Designing a nanobody against D-dopachrome decarboxylase

The target is D-dopachrome decarboxylase from the frog Xenopus tropicalis. The site examined here spans two helical stretches and their neighboring loops, and it mixes charged, polar and hydrophobic side chains.

Target sequence: PFVELDTNLPPQQVPQDLAEKLCSATATILSKPRERVNVTVRTGVSMVVGGSCAPCTQLLVSSIGVVGTAEQNKEHSAKFFQFLTENMGLEQDRILLRFVPLEPWQVGKKATVMTFL

Starting nanobody: QVQLVESGGGLVQAGGSLRLSCAASRYPLSLADTAWFRRAPGKEREFVAAIDWFRETTYYADSVKGRFTISRDHAKNTVSLQMNSLRPEDTAVYYCAILRYMPGRSPLERVRYWGQGTRVTVSA

Folding the sequences together gives this model.
Amino acid sequence: PFVELDTNLPPQQVPQDLAEKLCSATATILSKPRERVNVTVRTGVSMVVGGSCAPCTQLLVSSIGVVGTAEQNKEHSAKFFQFLTENMGLEQDRILLRFVPLEPWQVGKKATVMTFL
Amino acid sequence: QVQLVESGGGLVQAGGSLRLSCAASRYPLSLADTAWFRRAPGKEREFVAAIDWFRETTYYADSVKGRFTISRDHAKNTVSLQMNSLRPEDTAVYYCAILRYMPGRSPLERVRYWGQGTRVTVSA
């Protein structure tokens, strides 16, 4: 799975180990090995959510196999929102999630695609 | 809704031991900073112990260091407080809590969810 977090919070207002925490949380939430979770955290970015520049975050979750249905994603959303509100101090109306299902041929690794690995 | 349910309270003699447990519904405690607080009769709630969810670093009030141990059981989704060498001044209602990230704030200010509490009475 790939997890990308963008926030307009400055680096000093997020946990210094947020990327590692998000990696562990994502592994738990998606039931995937932690070594297969890839995390990027970008702080201090210019953002508008719900028409407002107030503190906010967007999280993109891309994965093979576990983000493919509304029912799965509803359960994931509840847990990711809890993680984000508790670990970033943001209210629910300042958070957005995107789920993107991936096929194995859309993920490159070891100079090939996951279809052949 | 997240619900926190404490158990394990009761009456115990001074010098004795007691183990409190807190279970959460609908959220894995393995992803939540958790803490224990207590309120003695006529007093305000005070911090007792906390555990960071990620690194499992533990923190204790000076009054309980060396006597109380906070721990988690991921399989049971519980956080526990082992209380040894109990004293009458440990008599209180004990509360489990989930904390949110608020840098520079006290543990009490960080509480997002409270349990209902479990009573501990330590007799002389």
């Amino acid at each position: 799975p790939f997890v990308e977090l963008d926030t307009n919070l400055p680096p000093q207002q997020v946990p210094q180990d947020l990327a590692e925490k998000l990696c562990s949380a994502t592994a738990t939430i998606l039931s995937k090995p932690r070594e297969r979770v890839n995390v990027t955290v970008r702080t201090g970015v210019s953002m508008v959510v719900g028409g407002s520049c107030a503190p906010c975050t967007q999280l993109l979750v891309s994965s093979i196999g576990v983000v493919g249905t509304a029912e799965q994603n509803k359960e994931h959303s509840a847990k990711f929102f809890q993680f984000l509100t508790e670990n970033m101090g943001l209210e629910q109306d300042r958070i957005l999630l995107r789920f993107v299902p991936l096929e194995p041929w859309q993920v490159g690794k070891k100079a090939t695609v996951m279809t052949f690995l | 809704q997240v619900q926190l349910v404490e158990s394990g309270g009761g009456l115990v003699q001074a010098g004795g031991s007691l183990r409190l447990s807190c279970a959460a519904s609908r959220y894995p405690l393995s992803l939540a900073d958790t803490a224990w607080f207590r309120r003695a009769p006529g007093k305000e709630r005070e911090f007792v112990a906390a555990i960071d969810w990620f690194r499992e670093t533990t923190y204790y009030a000076d009054s309980v260091k060396g006597r109380f141990t906070i721990s988690r059981d991921h399989a049971k989704n519980t956080v526990s407080l082992q209380m040894n060498s109990l004293r009458p001044e440990d008599t209180a209602v004990y509360y489990c809590a989930i904390l949110r990230y608020m840098p520079g704030r006290s543990p009490l200010e960080r509480v997002r969810y409270w349990g209902q509490g479990t009573r501990v009475t330590v007799s002389a």

All structures and outcomes here are computed predictions, untested by experiment. Each trial mutates the baseline, the best design so far. Residues are numbered sequentially along each chain, not by an antibody scheme, and CDR1, CDR2 and CDR3 are the binder's three recognition loops.

1. What happens when the binder takes Ser30Leu in CDR1 and Trp53Tyr in CDR2? Neither old residue has known contacts, because the starting design cannot be placed reliably on the target. The variant does just as poorly by the score, and both mutations are dropped. Its placement is also uncertain, so little can be learned about either side chain.

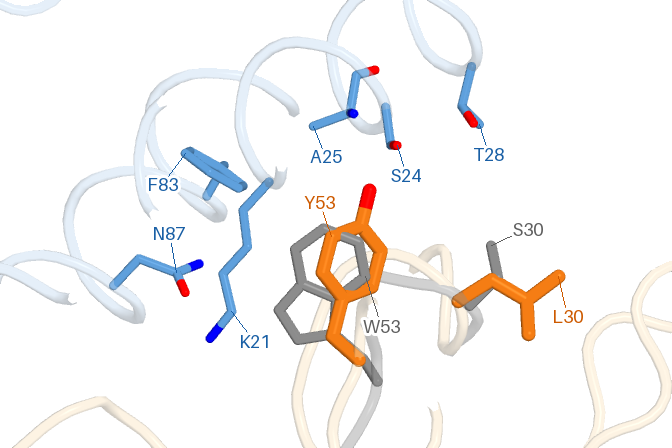
Ser30Leu and Trp53Tyr, with old side chains in gray, new ones in orange, and target residues including Lys21, Thr28 and Phe83 in blue. These views use one predicted model apiece and draw its polar contacts as dashes; the text counts only contacts that most of the models share.

2. Does Tyr101Met in CDR3 make a difference? The tyrosine likewise has no dependable partner in the starting design. The score is no better with methionine, and the baseline stands. Exchanging the ring for a flexible chain leaves the binder without a settled position.

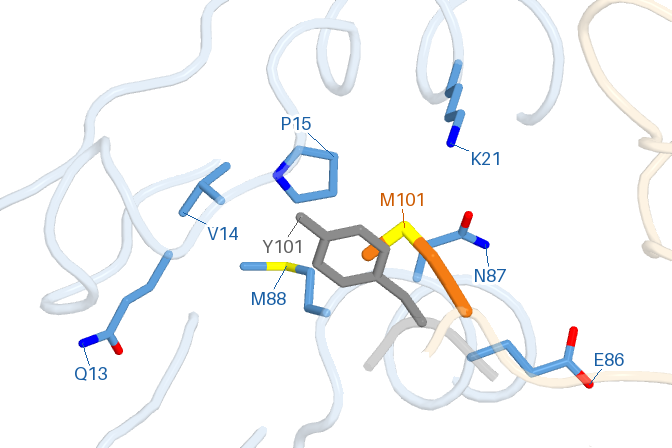
Tyr101Met with target residues including Val14, Pro15 and Asn87.

3. What about Arg112His, further along CDR3? No contact can be assigned to the arginine with confidence. This variant is far superior by the score and becomes the baseline. The binder now has a defined position, with His112 resting against target Glu86 and hydrogen bonding to it. The compact ring may present a donor to that carboxylate at a more suitable distance than the long arginine does.

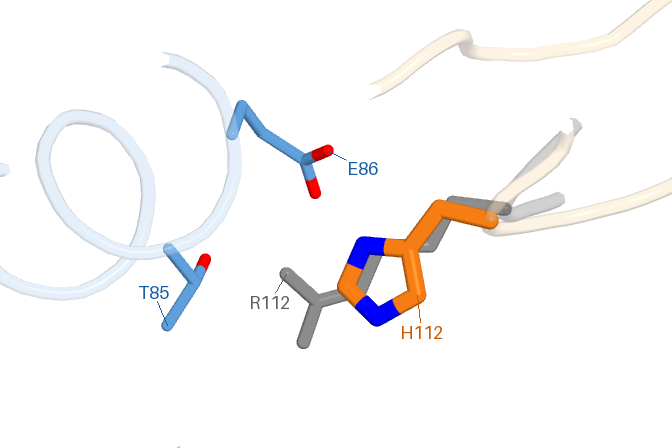
Arg112His with target Thr85 and Glu86.

4. How does the design respond to Met102Glu? This CDR3 methionine has no consistent contact with the target. The result is far inferior by the score, so methionine stays. The binder can no longer be placed reliably, which no lost methionine contact explains. Possibly the added negative charge disturbs the loop or is unwelcome near an acidic site.

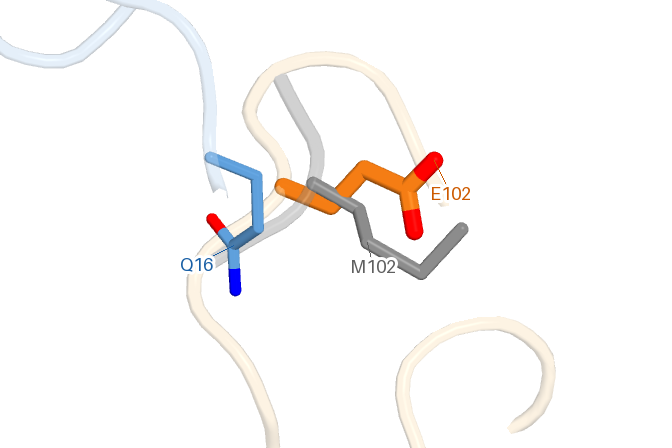
Met102Glu with target Gln16, the old binder laid onto the new pose.

5. What follows from pairing Trp53Ser with Ile98Asn? Binder Trp53 lies against target Lys21, Ser24 and Phe83 and hydrogen bonds to Asn87, while Ile98 in CDR3 only grazes target Glu86. By the score the pair is inferior, and it is set aside. Ser53 just brushes Lys21 and Asn87, although Asn98 gains a hydrogen bond to Glu86 and CDR1 picks up contacts with target Thr28, Phe83 and Asn87. Losing the broad ring that spans both helices plausibly outweighs these gains, but the two mutations are not separated.

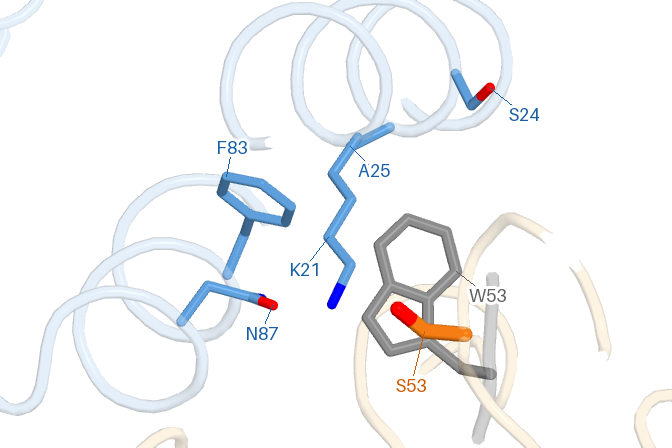
Trp53Ser with target residues including Lys21, Ser24, Phe83 and Asn87.

6. What does Phe54Ser do? The CDR2 phenylalanine leans on target Glu20 and Lys21. Serine proves far inferior by the score and is not kept. The complex loses its defined arrangement. Charged side chains have hydrocarbon stems that a ring can cover, and serine is probably too small and polar to do the same.

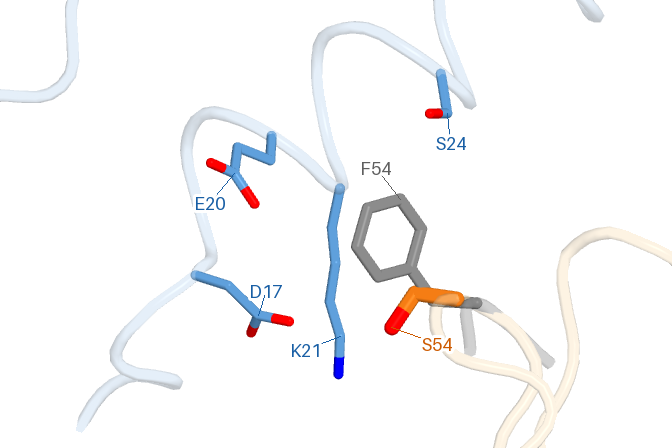
Phe54Ser with target Asp17, Glu20, Lys21 and Ser24.

7. How do Tyr101Phe and His112Arg fare together? Binder Tyr101 sits against target Val14, Pro15 and Asn87, hydrogen bonds to the Val14 backbone, and shares a backbone-to-backbone hydrogen bond with Glu86. His112 touches and bonds to Glu86. The combination is inferior by the score, leaving the baseline unchanged. Phe101 keeps all but the bond to Val14, while Arg112 engages target Thr85 instead of Glu86. Contacts also appear elsewhere with target Thr28, Lys79 and Gln82. Either lost hydrogen bond could matter, and this trial alone cannot say which.

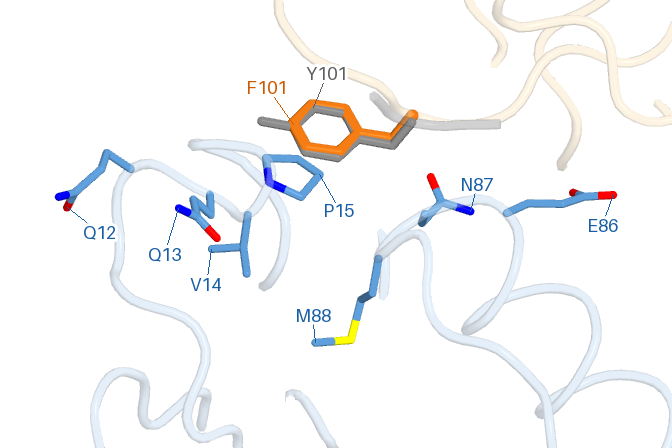
Tyr101Phe with target residues including Val14, Pro15 and Glu86.

8. What is the effect of Tyr101Leu? The tyrosine lies along target Val14, Pro15 and Asn87, with hydrogen bonds to the Val14 and Glu86 backbones. The score marks leucine as far inferior, and it is discarded. No dependable placement remains. Hydrophobicity alone seems insufficient here, perhaps because a branched chain cannot fit between the target loops as a flat ring does.

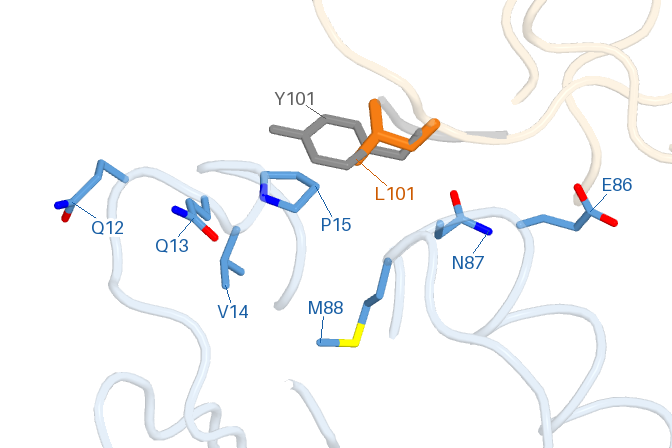
Tyr101Leu with target residues including Val14, Pro15 and Asn87.

9. Where does Arg100Gly leave the design? This CDR3 arginine contacts target Glu86 and Gly89, hydrogen bonds to the Gly89 backbone and forms a salt bridge with Glu91. The variant is about level by the score, so the baseline keeps arginine. Gly100 only skims Glu86 and binder Tyr101 loses its packing against Val14, while binder Tyr27 and Pro28 reach target Lys79 and Thr28. Those gains may offset the losses, or the salt bridge may be worth little, as is common for exposed ones.

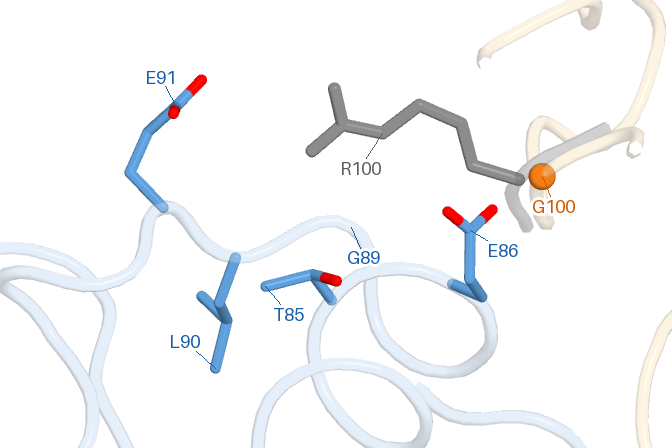
Arg100Gly with target residues including Glu86, Gly89 and Glu91.

10. What if Arg100Gly and Tyr101Leu come together? The arginine reaches target Glu86, Gly89 and Glu91, and the tyrosine ring meets Val14, Pro15 and Asn87. Far inferior by the score, this pair is dropped. The binder's position again becomes uncertain. Leucine alone has the same effect, so it is the likely cause, and a flexible glycine beside it offers no rescue.

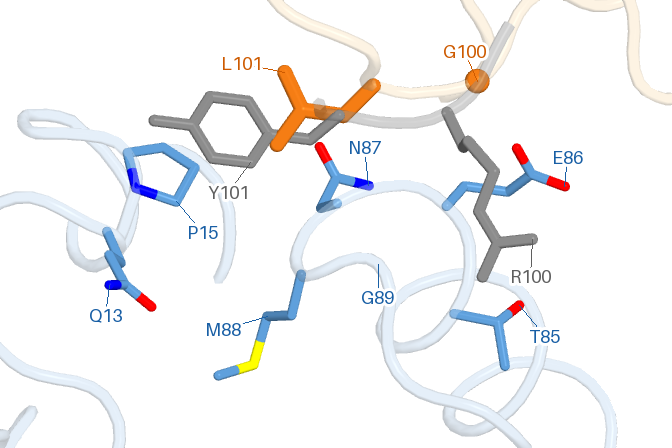
Arg100Gly and Tyr101Leu with target residues including Pro15, Glu86 and Gly89.

11. How does Tyr101Phe fare alone? Besides its ring contacts, the tyrosine offers its hydroxyl to the backbone of target Val14. Phenylalanine is superior by the score and joins the baseline. It keeps the ring contacts and the backbone bond with Glu86, and both it and binder Pro103 now touch target Gln13, though binder Trp53 leaves Ser24. Without the hydroxyl, the ring may settle more comfortably against the loop. This also points to His112Arg as the setback in trial 7.

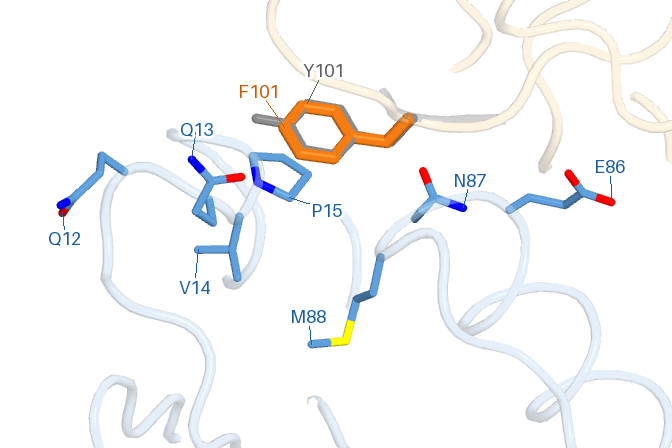
Tyr101Phe with target residues including Gln13, Val14, Pro15 and Asn87.

12. What comes of Ala32Ile in CDR1? The alanine makes no lasting contact with the target. By the score the variant is far superior, and it is carried forward. Ile32 presses against target Glu86, and binder Trp53 regains Ser24. The larger side chain probably fills a gap beside the glutamate that a methyl group leaves open.

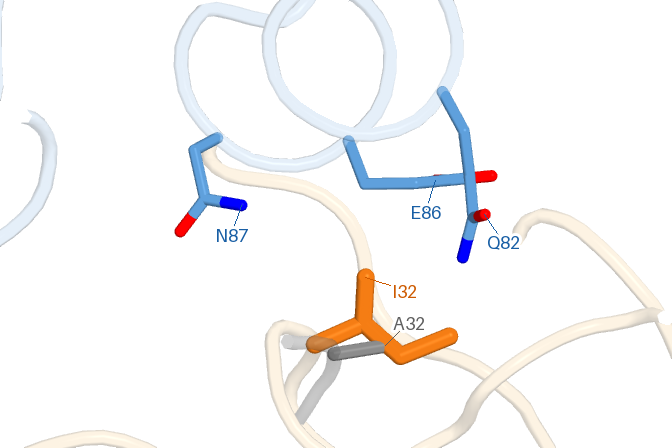
Ala32Ile with target Gln82, Glu86 and Asn87.

13. What changes with Arg55His? This CDR2 arginine forms salt bridges with target Asp17 and Glu20. Histidine comes out far inferior by the score, so arginine remains. His55 hydrogen bonds to Asp17 but makes neither salt bridge. CDR1 also loses hydrogen bonds to target Gln82, Glu86 and Asn87, while binder Val2 and Tyr27 find Gln82 and Lys79. Shorter and mostly neutral, histidine likely cannot hold both acids, allowing the binder to shift.

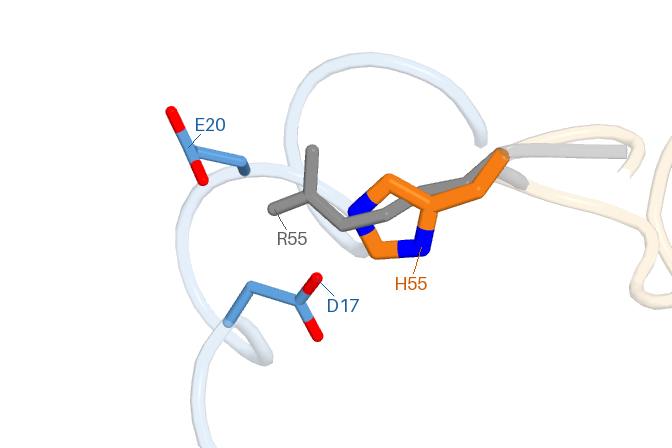
Arg55His with target Asp17 and Glu20.

14. How does Thr34Phe play out? The CDR1 threonine has no regular partner on the target. The mutation is inferior by the score and is not retained. Phe34 finds no partner either. Binder Leu31, Ile32 and Trp53 gain contacts, but Arg55 loses its salt bridge to target Asp17. The effect appears indirect, perhaps because the bulky ring displaces nearby loops.

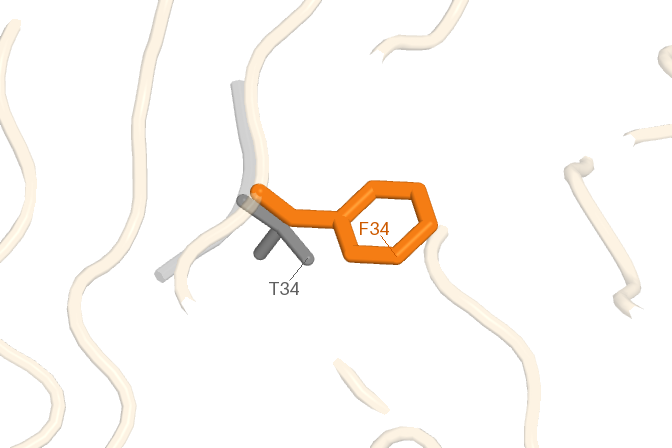
Thr34Phe, with no target residue close enough to be drawn.

15. What results from Arg100Gly with Pro103Leu? Binder Arg100 currently touches target Glu86 and pairs with Glu91, while Pro103 rests on Gln13. The score places this variant far inferior, and the baseline holds. Leu103 still meets Gln13, but Gly100 hardly reaches Glu86. CDR1 loses the same hydrogen bonds as in trial 13, while binder Val2 and Tyr27 gain contacts. Adding glycine while removing proline may loosen CDR3 too much, though neither mutation is tested alone on this baseline.

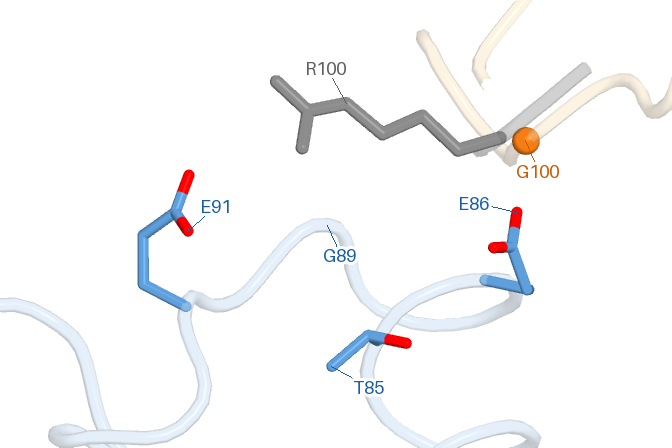
Arg100Gly with target Thr85, Glu86, Gly89 and Glu91.

16. What happens when Pro28Ile accompanies Pro103Leu? Pro28 in CDR1 hydrogen bonds through its backbone to target Gln82, and Pro103 touches Gln13. This pair is superior by the score and enters the baseline. Ile28 preserves the backbone bond and adds contact with target Lys79, while Leu103 stays on Gln13. Covering the lysine's hydrocarbon stem may help, but the gain cannot be assigned to either mutation alone.

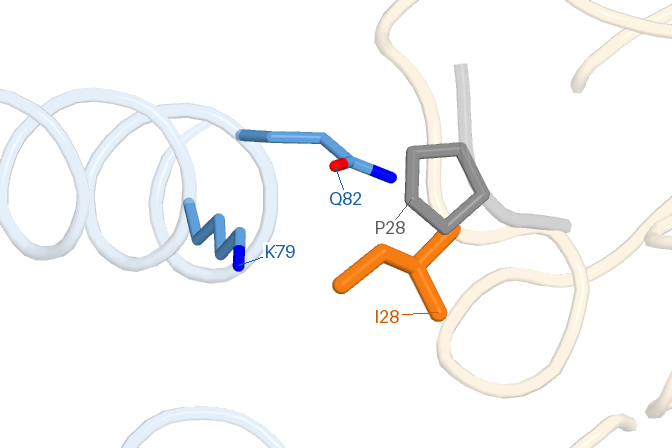
Pro28Ile with target Lys79 and Gln82.

The best design overall is the one from trial 16, carrying Pro28Ile, Ala32Ile, Tyr101Phe, Pro103Leu and Arg112His. It is far superior to the start by the score, and its interface is predicted with confidence.

Final sequence: QVQLVESGGGLVQAGGSLRLSCAASRYILSLIDTAWFRRAPGKEREFVAAIDWFRETTYYADSVKGRFTISRDHAKNTVSLQMNSLRPEDTAVYYCAILRFMLGRSPLERVHYWGQGTRVTVSA

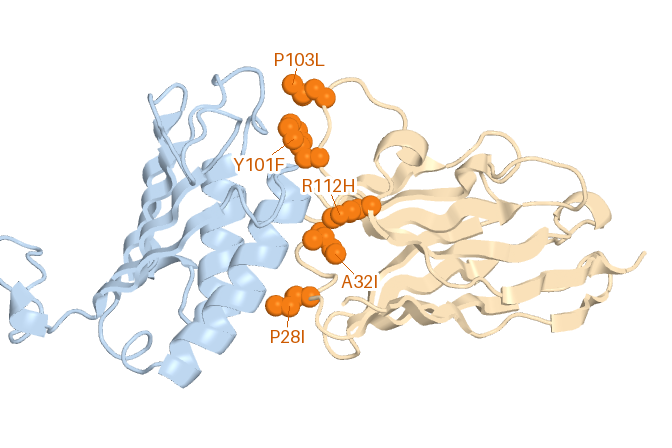
The whole final complex, with the target in pale blue, the binder in pale orange and side chains that differ from the start as orange spheres.

So what does this target want from a binder? The predictions favor surrounding target Glu86. Binder Tyr27, His112 and the backbone of Phe101 hydrogen bond to it, while Ile32, Ile98 and Arg100 lie against it. Both large improvements, histidine at 112 and isoleucine at 32, occur here.

They also favor aromatic rings on the binder: Trp53 across target Lys21, Ser24 and Phe83, Phe54 over Asp17, Glu20 and Lys21, and Phe101 among Val14, Pro15, Asn87 and Met88. Binder position 55 suits a long, positive side chain that pairs with target Asp17 and Glu20. Binder Ile28, Leu31 and Leu103 add nonpolar contact around this core.

The predictions argue against serine at binder position 54 and probably 53, leucine at 101, histidine at 55 and arginine at 112. Glutamate at 102 and phenylalanine at 34 are also disfavored, even though the residues they replace have no consistent target contact, as is combining glycine at 100 with leucine at 103.